# Fitting an antibody to a charged helical surface

A helical surface rich in charged side chains poses a chemical problem: a binder must replace the water it displaces from those charges while also fitting the nonpolar atoms between them. Here the target is a four helix bundle protein from the FCB group, and the binder is an antibody Fv. All structures and binding effects are computed, not measured.

Target: MTHKDLEVYKLSLDLVEEIYSLTKDFPSSENYGLTSQLRRAAVSLPSNIAEGSSRGSTKDFIRFLNIASGSLSEVETQLIIAERIGYVAFPDTLKNNINSIQKMLYRLKQALTKKIND

Starting design: VH: QVQLQQSGPRLVRPSQTLSLTCAISGDSISNKYAGWSWIRQSPSRGLEWLGRTLRIGGWSNDYAVSVKSRITVNPDTSRNQFTLQLNSVTPEDTALYYCARSNPGLNALGGELAYWGQGTLVTVSS VL: QSALTQPASVSGSPGQSITISCTGTSSDIEFNDFISWYQQHPDKAPKVLLYEVSKRPSGVSSRFSGSKSGNTASLTISGLQAEDQADYHCSSNGLFGGGVFGGGTKLTVL

Binder residues are marked HC (heavy chain) or LC (light chain), and unmarked residues belong to the target. Numbering is sequential along each chain and follows no antibody scheme. Each candidate is made from and compared with the current lead, initially the starting design.

## The loops around Arg107

With HC G105V + LC F31Q + LC N93W, computed binding goes down sharply. LC Phe31 lies against Arg107, Gln110, Ala111 and Lys114, which glutamine only grazes. The valine brushes Asn96 and the tryptophan adds a hydrogen bond to Glu7, but salt bridges from LC Asp28 to Arg107 and LC Asp33 to Lys103 disappear. Lost packing and charge pairing probably both contribute.

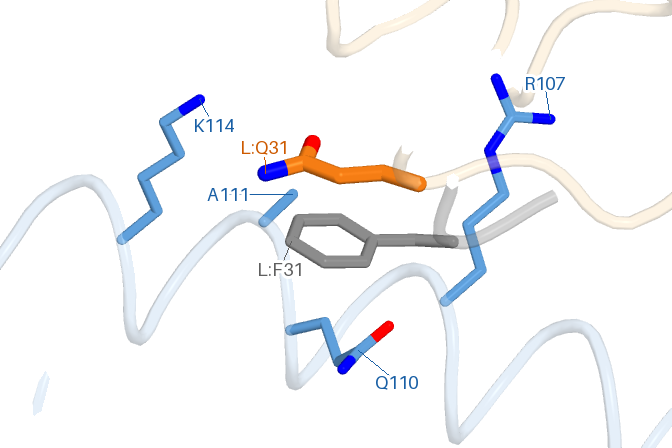
LC F31Q beside Arg107, Gln110, Ala111 and Lys114, with the old side chain gray, the new one orange and target residues blue. Dashes in these pictures mark polar contacts in a single prediction; the text follows the consensus of the predictions, so the two can differ.

HC L109W + LC F31Y + LC L95Y ranks far worse. In the current lead, HC Leu109 rests on Glu7 and Leu11, and LC Leu95 on Arg107 and Leu108. All three swaps add bulk, so crowding is plausible, but the candidate cannot be placed reliably on the target.

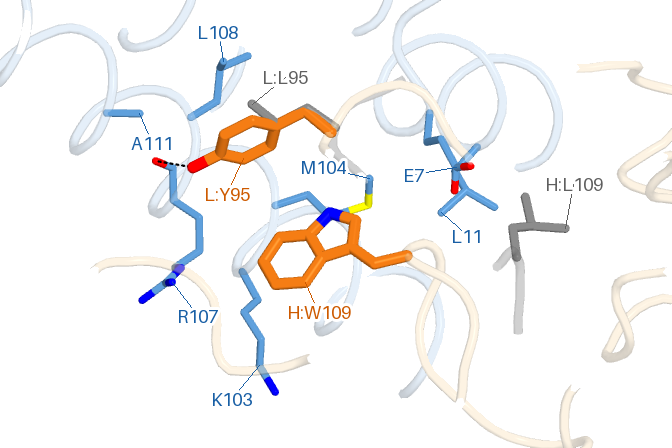
LC L95Y and HC L109W among Glu7, Leu11, Met104, Arg107 and Leu108.

LC N32Q is predicted to be very damaging. The amide, now one methylene farther out, loses its hydrogen bond to Arg107 although the side chains still touch. Neighbouring LC Asp33 also lets go of Lys103, suggesting that this loop depends on precise reach.

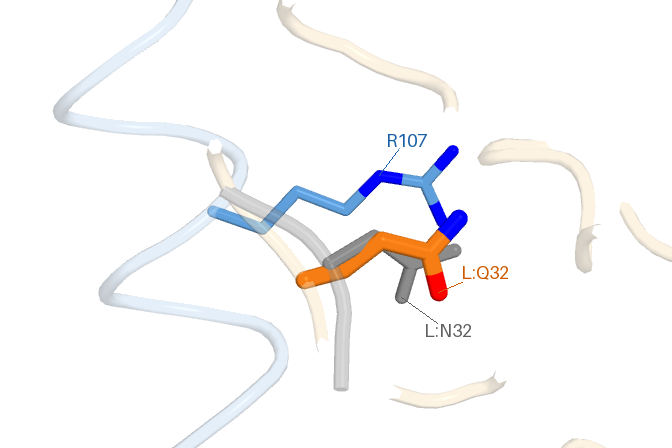
LC N32Q next to Arg107.

LC S27R + LC F31L + LC L95M is predicted to bind much worse, and no dependable complex emerges. LC Ser27 normally hydrogen-bonds to Arg107 through its backbone. An arginine there might repel this basic patch, while the other swaps alter two side chains that pack against it.

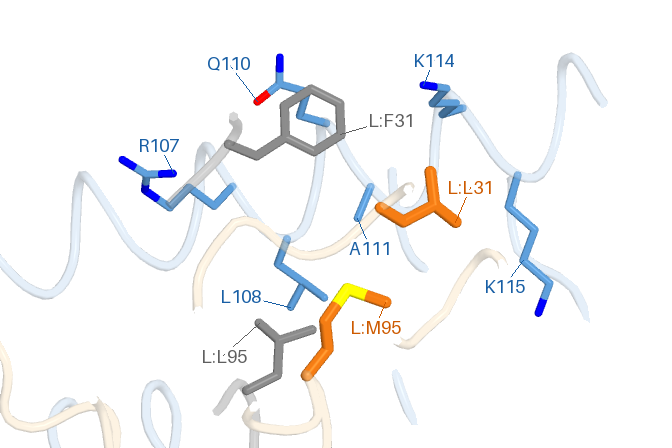
LC L95M and LC F31L facing Arg107, Leu108, Ala111 and Lys114.

LC G94T ranks better and becomes the current lead. Glycine skims Glu7 and Arg107, and threonine skims only Arg107. The only added interaction places HC Asp62 near the like-charged Glu7, so the contacts do not explain the gain.

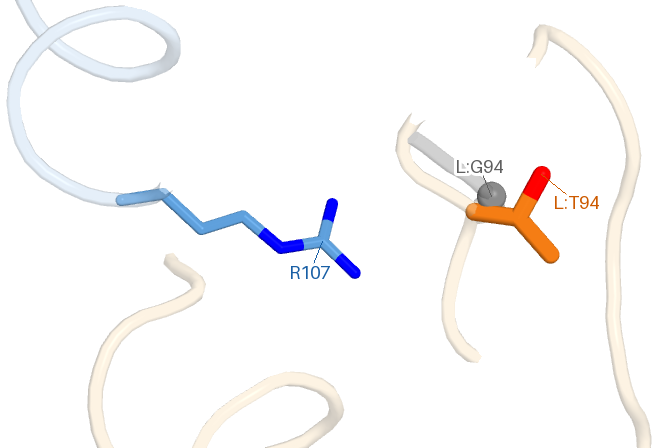
LC G94T near Arg107.

Computed binding falls steeply for HC G105E + LC L95I, whose placement is uncertain. The first swap puts a charge where glycine just reaches Thr93 and Asn96. The second moves a side-chain branch closer to a backbone that hydrogen-bonds with the backbone of Glu7. Either could disturb the fit.

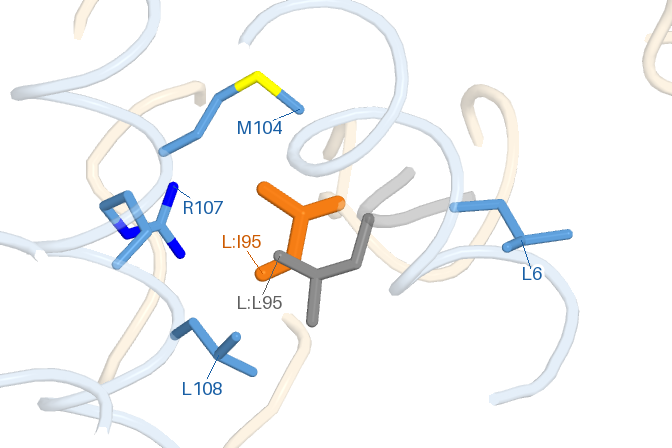
LC L95I with Leu6, Met104, Arg107 and Leu108.

## The acidic stretch and Lys103

HC Y33H + HC L109W leaves computed binding about the same and is not kept. Histidine loses the tyrosine's hydrogen bond to Glu18. Tryptophan retains the leucine's contacts and extends to Ser100 and Met104, while HC Lys32 gains a salt bridge to Glu17. Gains and losses may cancel.

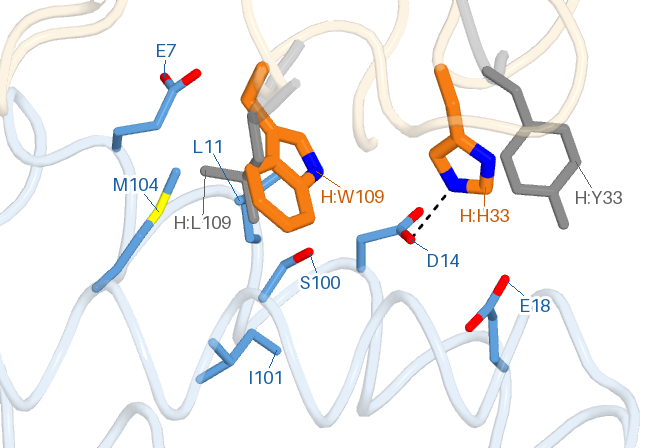
HC L109W and HC Y33H with Glu7, Leu11, Asp14, Glu18, Ser100 and Met104.

LC D33Q is predicted to be tolerated, ranking level with the current lead without replacing it. Glutamine still lies against Lys103 but cannot form the aspartate's salt bridge. That charge pair appears dispensable, perhaps because LC Glu52 also pairs with the lysine.

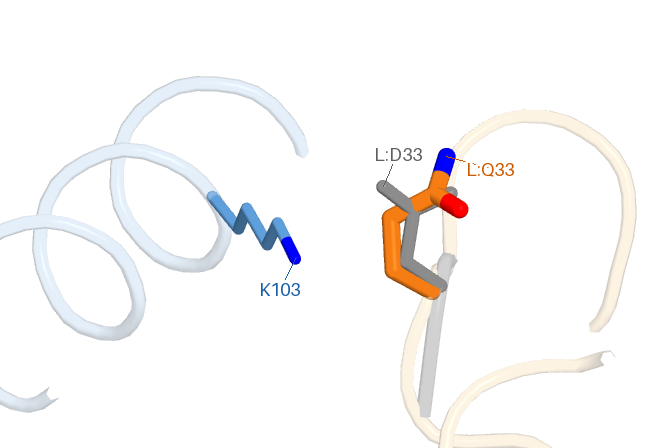
LC D33Q beside Lys103.

LC D33N + LC L95I ranks far worse and yields no trustworthy binding geometry. Asparagine removes the charge facing Lys103, but so does the tolerated glutamine. Suspicion therefore falls on the isoleucine, shared by two poorly ranked candidates, although neither isolates it.

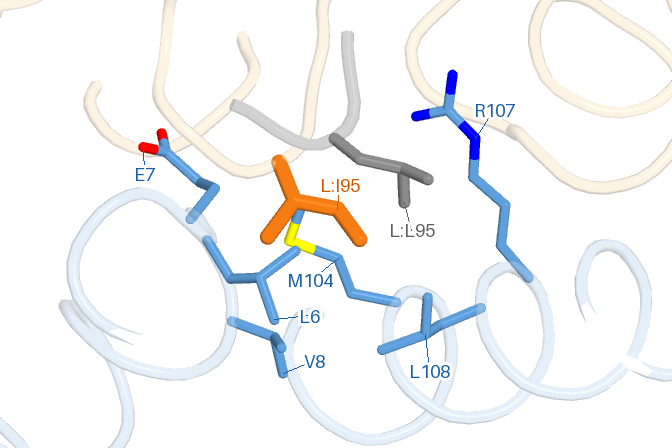
LC L95I, laid onto the current lead's pose, near Leu6, Glu7, Arg107 and Leu108.

## The third light-chain loop

LC T94A is predicted to bind far worse. Like threonine, alanine hardly meets the target, and HC Ser60 even gains a hydrogen bond to Lys10, so the contacts offer no explanation. Since threonine outranks both glycine and alanine, its branched, polar side chain may help shape the loop.

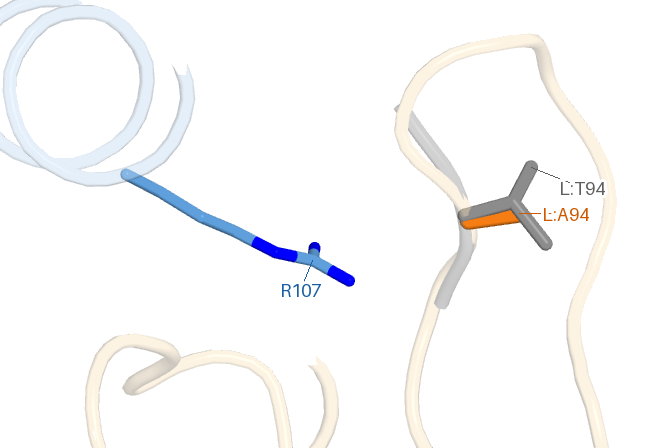
LC T94A near Arg107.

For LC S92W, computed binding goes down heavily. The serine makes only glancing contact with Arg107, and the candidate has no reliable modelled position. There may be too little room for an indole ring at the base of this loop.

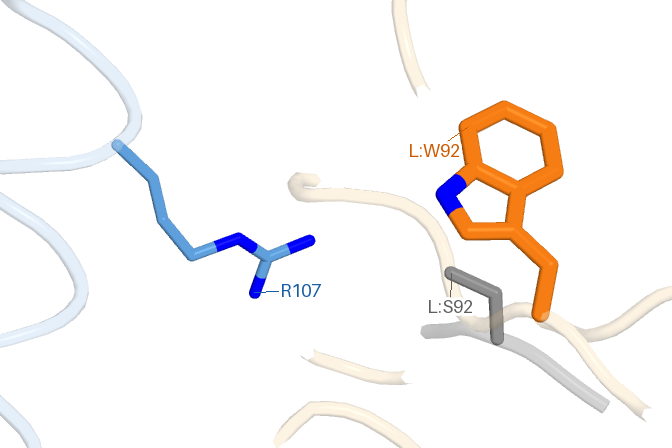
LC S92W alongside Arg107.

LC N93E is predicted to be strongly damaging. The asparagine hydrogen-bonds to Arg107 through both backbone and side chain. Glutamate offers a complementary charge, yet no convincing complex results, suggesting that geometry matters more here than attraction.

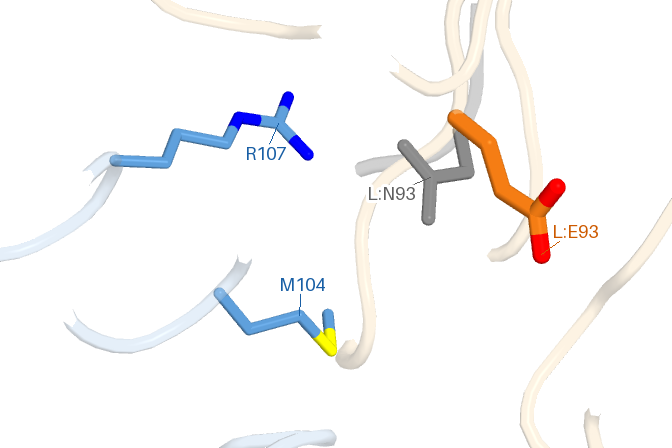
LC N93E, laid onto the current lead's pose, with Met104 and Arg107.

LC N93G also ranks far worse. The backbone bond to Arg107 survives, but the side-chain bond goes. LC Asp28 and LC Phe31 lose their hold on that arginine, and HC Leu109 leaves Leu11. The asparagine may thus organize a wider network of contacts.

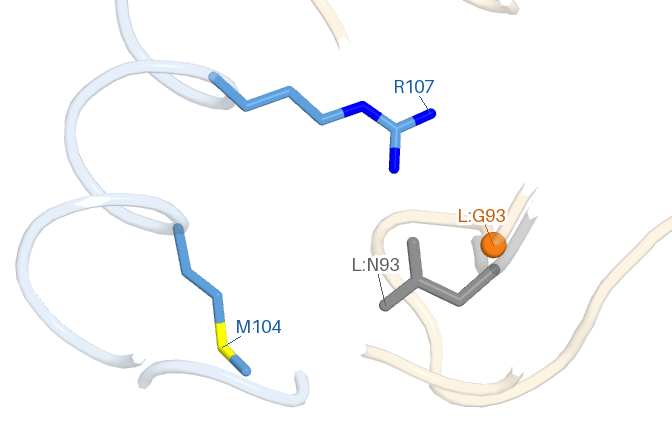
LC N93G with Met104 and Arg107.

## Where the chains meet at Glu7

HC I56L + HC G111H + LC L95F is predicted to be advantageous and becomes the current lead. HC Leu56 covers Lys10, Leu11 and Asp14, as isoleucine does. HC His111 touches and hydrogen-bonds to Glu7, where glycine has no lasting contact. LC Phe95 keeps the leucine's interactions and reaches Ala111. Elsewhere, HC Ser60 bonds to Lys10, and like-charge approaches at Glu7 and Lys10 vanish. Fuller packing and better polar pairing may both help, but no single swap can take the credit.

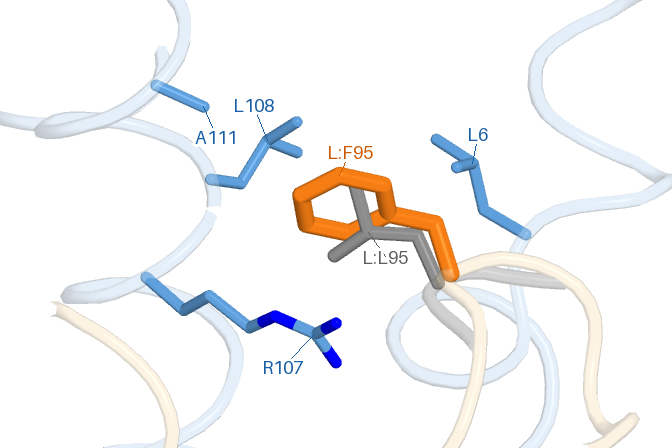
LC L95F among Leu6, Arg107, Leu108 and Ala111.

## The third heavy-chain loop and Asn96

HC L56I + HC A108G + LC F95L is predicted to bind worse. The two reversions give up contact with Leu11 and Ala111, respectively, and glycine loses the alanine's packing against Asn96. The bond from HC Ser60 to Lys10 also goes. Thinner contact is a plausible cause, though each swap's share is unknown.

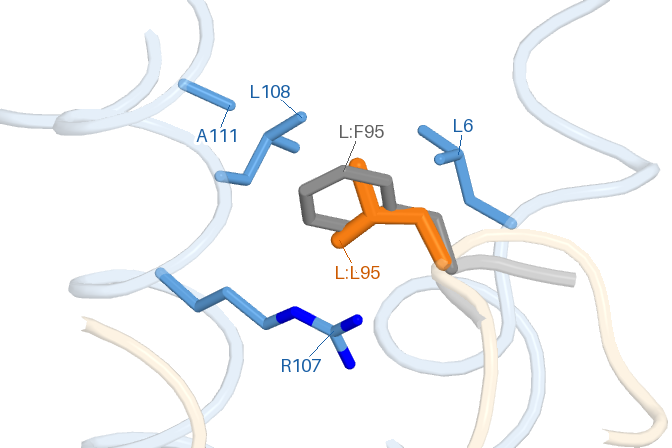
LC F95L among Leu6, Arg107, Leu108 and Ala111.

With HC A108G + LC G99S, computed binding goes up, and both swaps are kept. HC Gly108 gives up packing on Asn96 and only brushes Thr93 and Asn97, while LC Phe95 loses Ala111. However, HC Asn107 now settles against Asp92 and hydrogen-bonds to the Thr93 backbone and, through its own backbone, to Asn96. Glycine's flexibility may permit this arrangement. LC position 99 makes no steady target contact before or after, but serine could act indirectly.

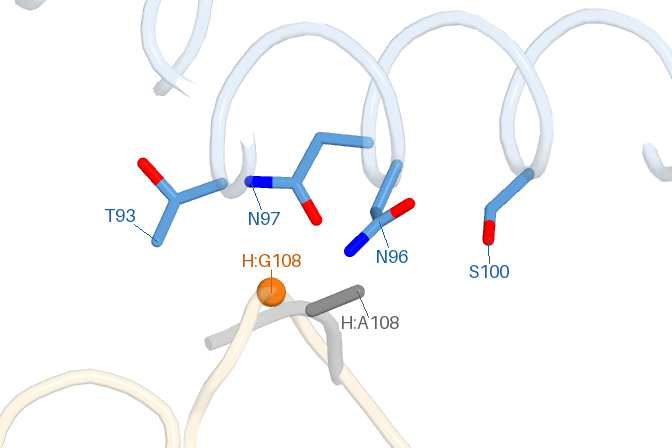
HC A108G near Thr93, Asn96, Asn97 and Ser100.

## The whole interface

The best design carries HC I56L + HC A108G + HC G111H + LC G94T + LC L95F + LC G99S. It is predicted to bind far better than the start, and its interface is modelled with confidence.

Final design: VH: QVQLQQSGPRLVRPSQTLSLTCAISGDSISNKYAGWSWIRQSPSRGLEWLGRTLRLGGWSNDYAVSVKSRITVNPDTSRNQFTLQLNSVTPEDTALYYCARSNPGLNGLGHELAYWGQGTLVTVSS VL: QSALTQPASVSGSPGQSITISCTGTSSDIEFNDFISWYQQHPDKAPKVLLYEVSKRPSGVSSRFSGSKSGNTASLTISGLQAEDQADYHCSSNTFFGGSVFGGGTKLTVL

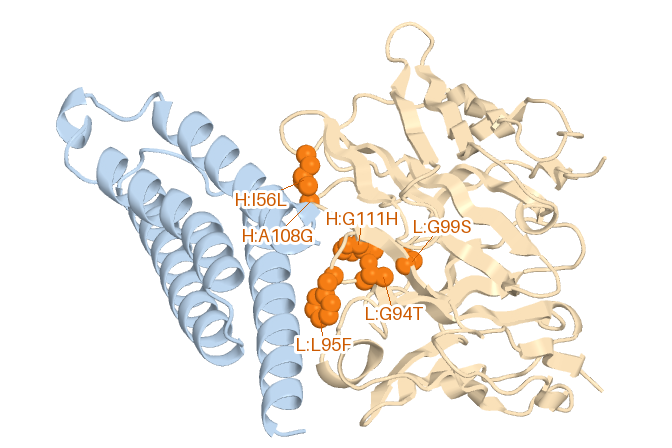
The final complex, with the target pale blue, the binder pale orange and side chains that differ from the start as orange spheres.

The predictions favor a binder that surrounds Arg107 with an acid at LC 28, a phenyl ring at LC 31 and short amides at LC 32 and 93. They prefer threonine at LC 94 and a hydrophobe, leucine or phenylalanine, at LC 95. Across the site, HC Arg52 and HC His111 answer Glu7, HC Asp62 pairs with Lys10, and leucines at HC 56 and 109 cover Leu11. HC Gly108 and LC Ser99 are favored as a pair, with HC Asn107 supplying hydrogen bonds.

The charge at LC 33 appears optional. The predictions argue against lengthening LC Asn32, replacing LC Asn93, trimming LC Thr94 or putting a bulky ring at LC 92 and, less directly, against isoleucine at LC 95.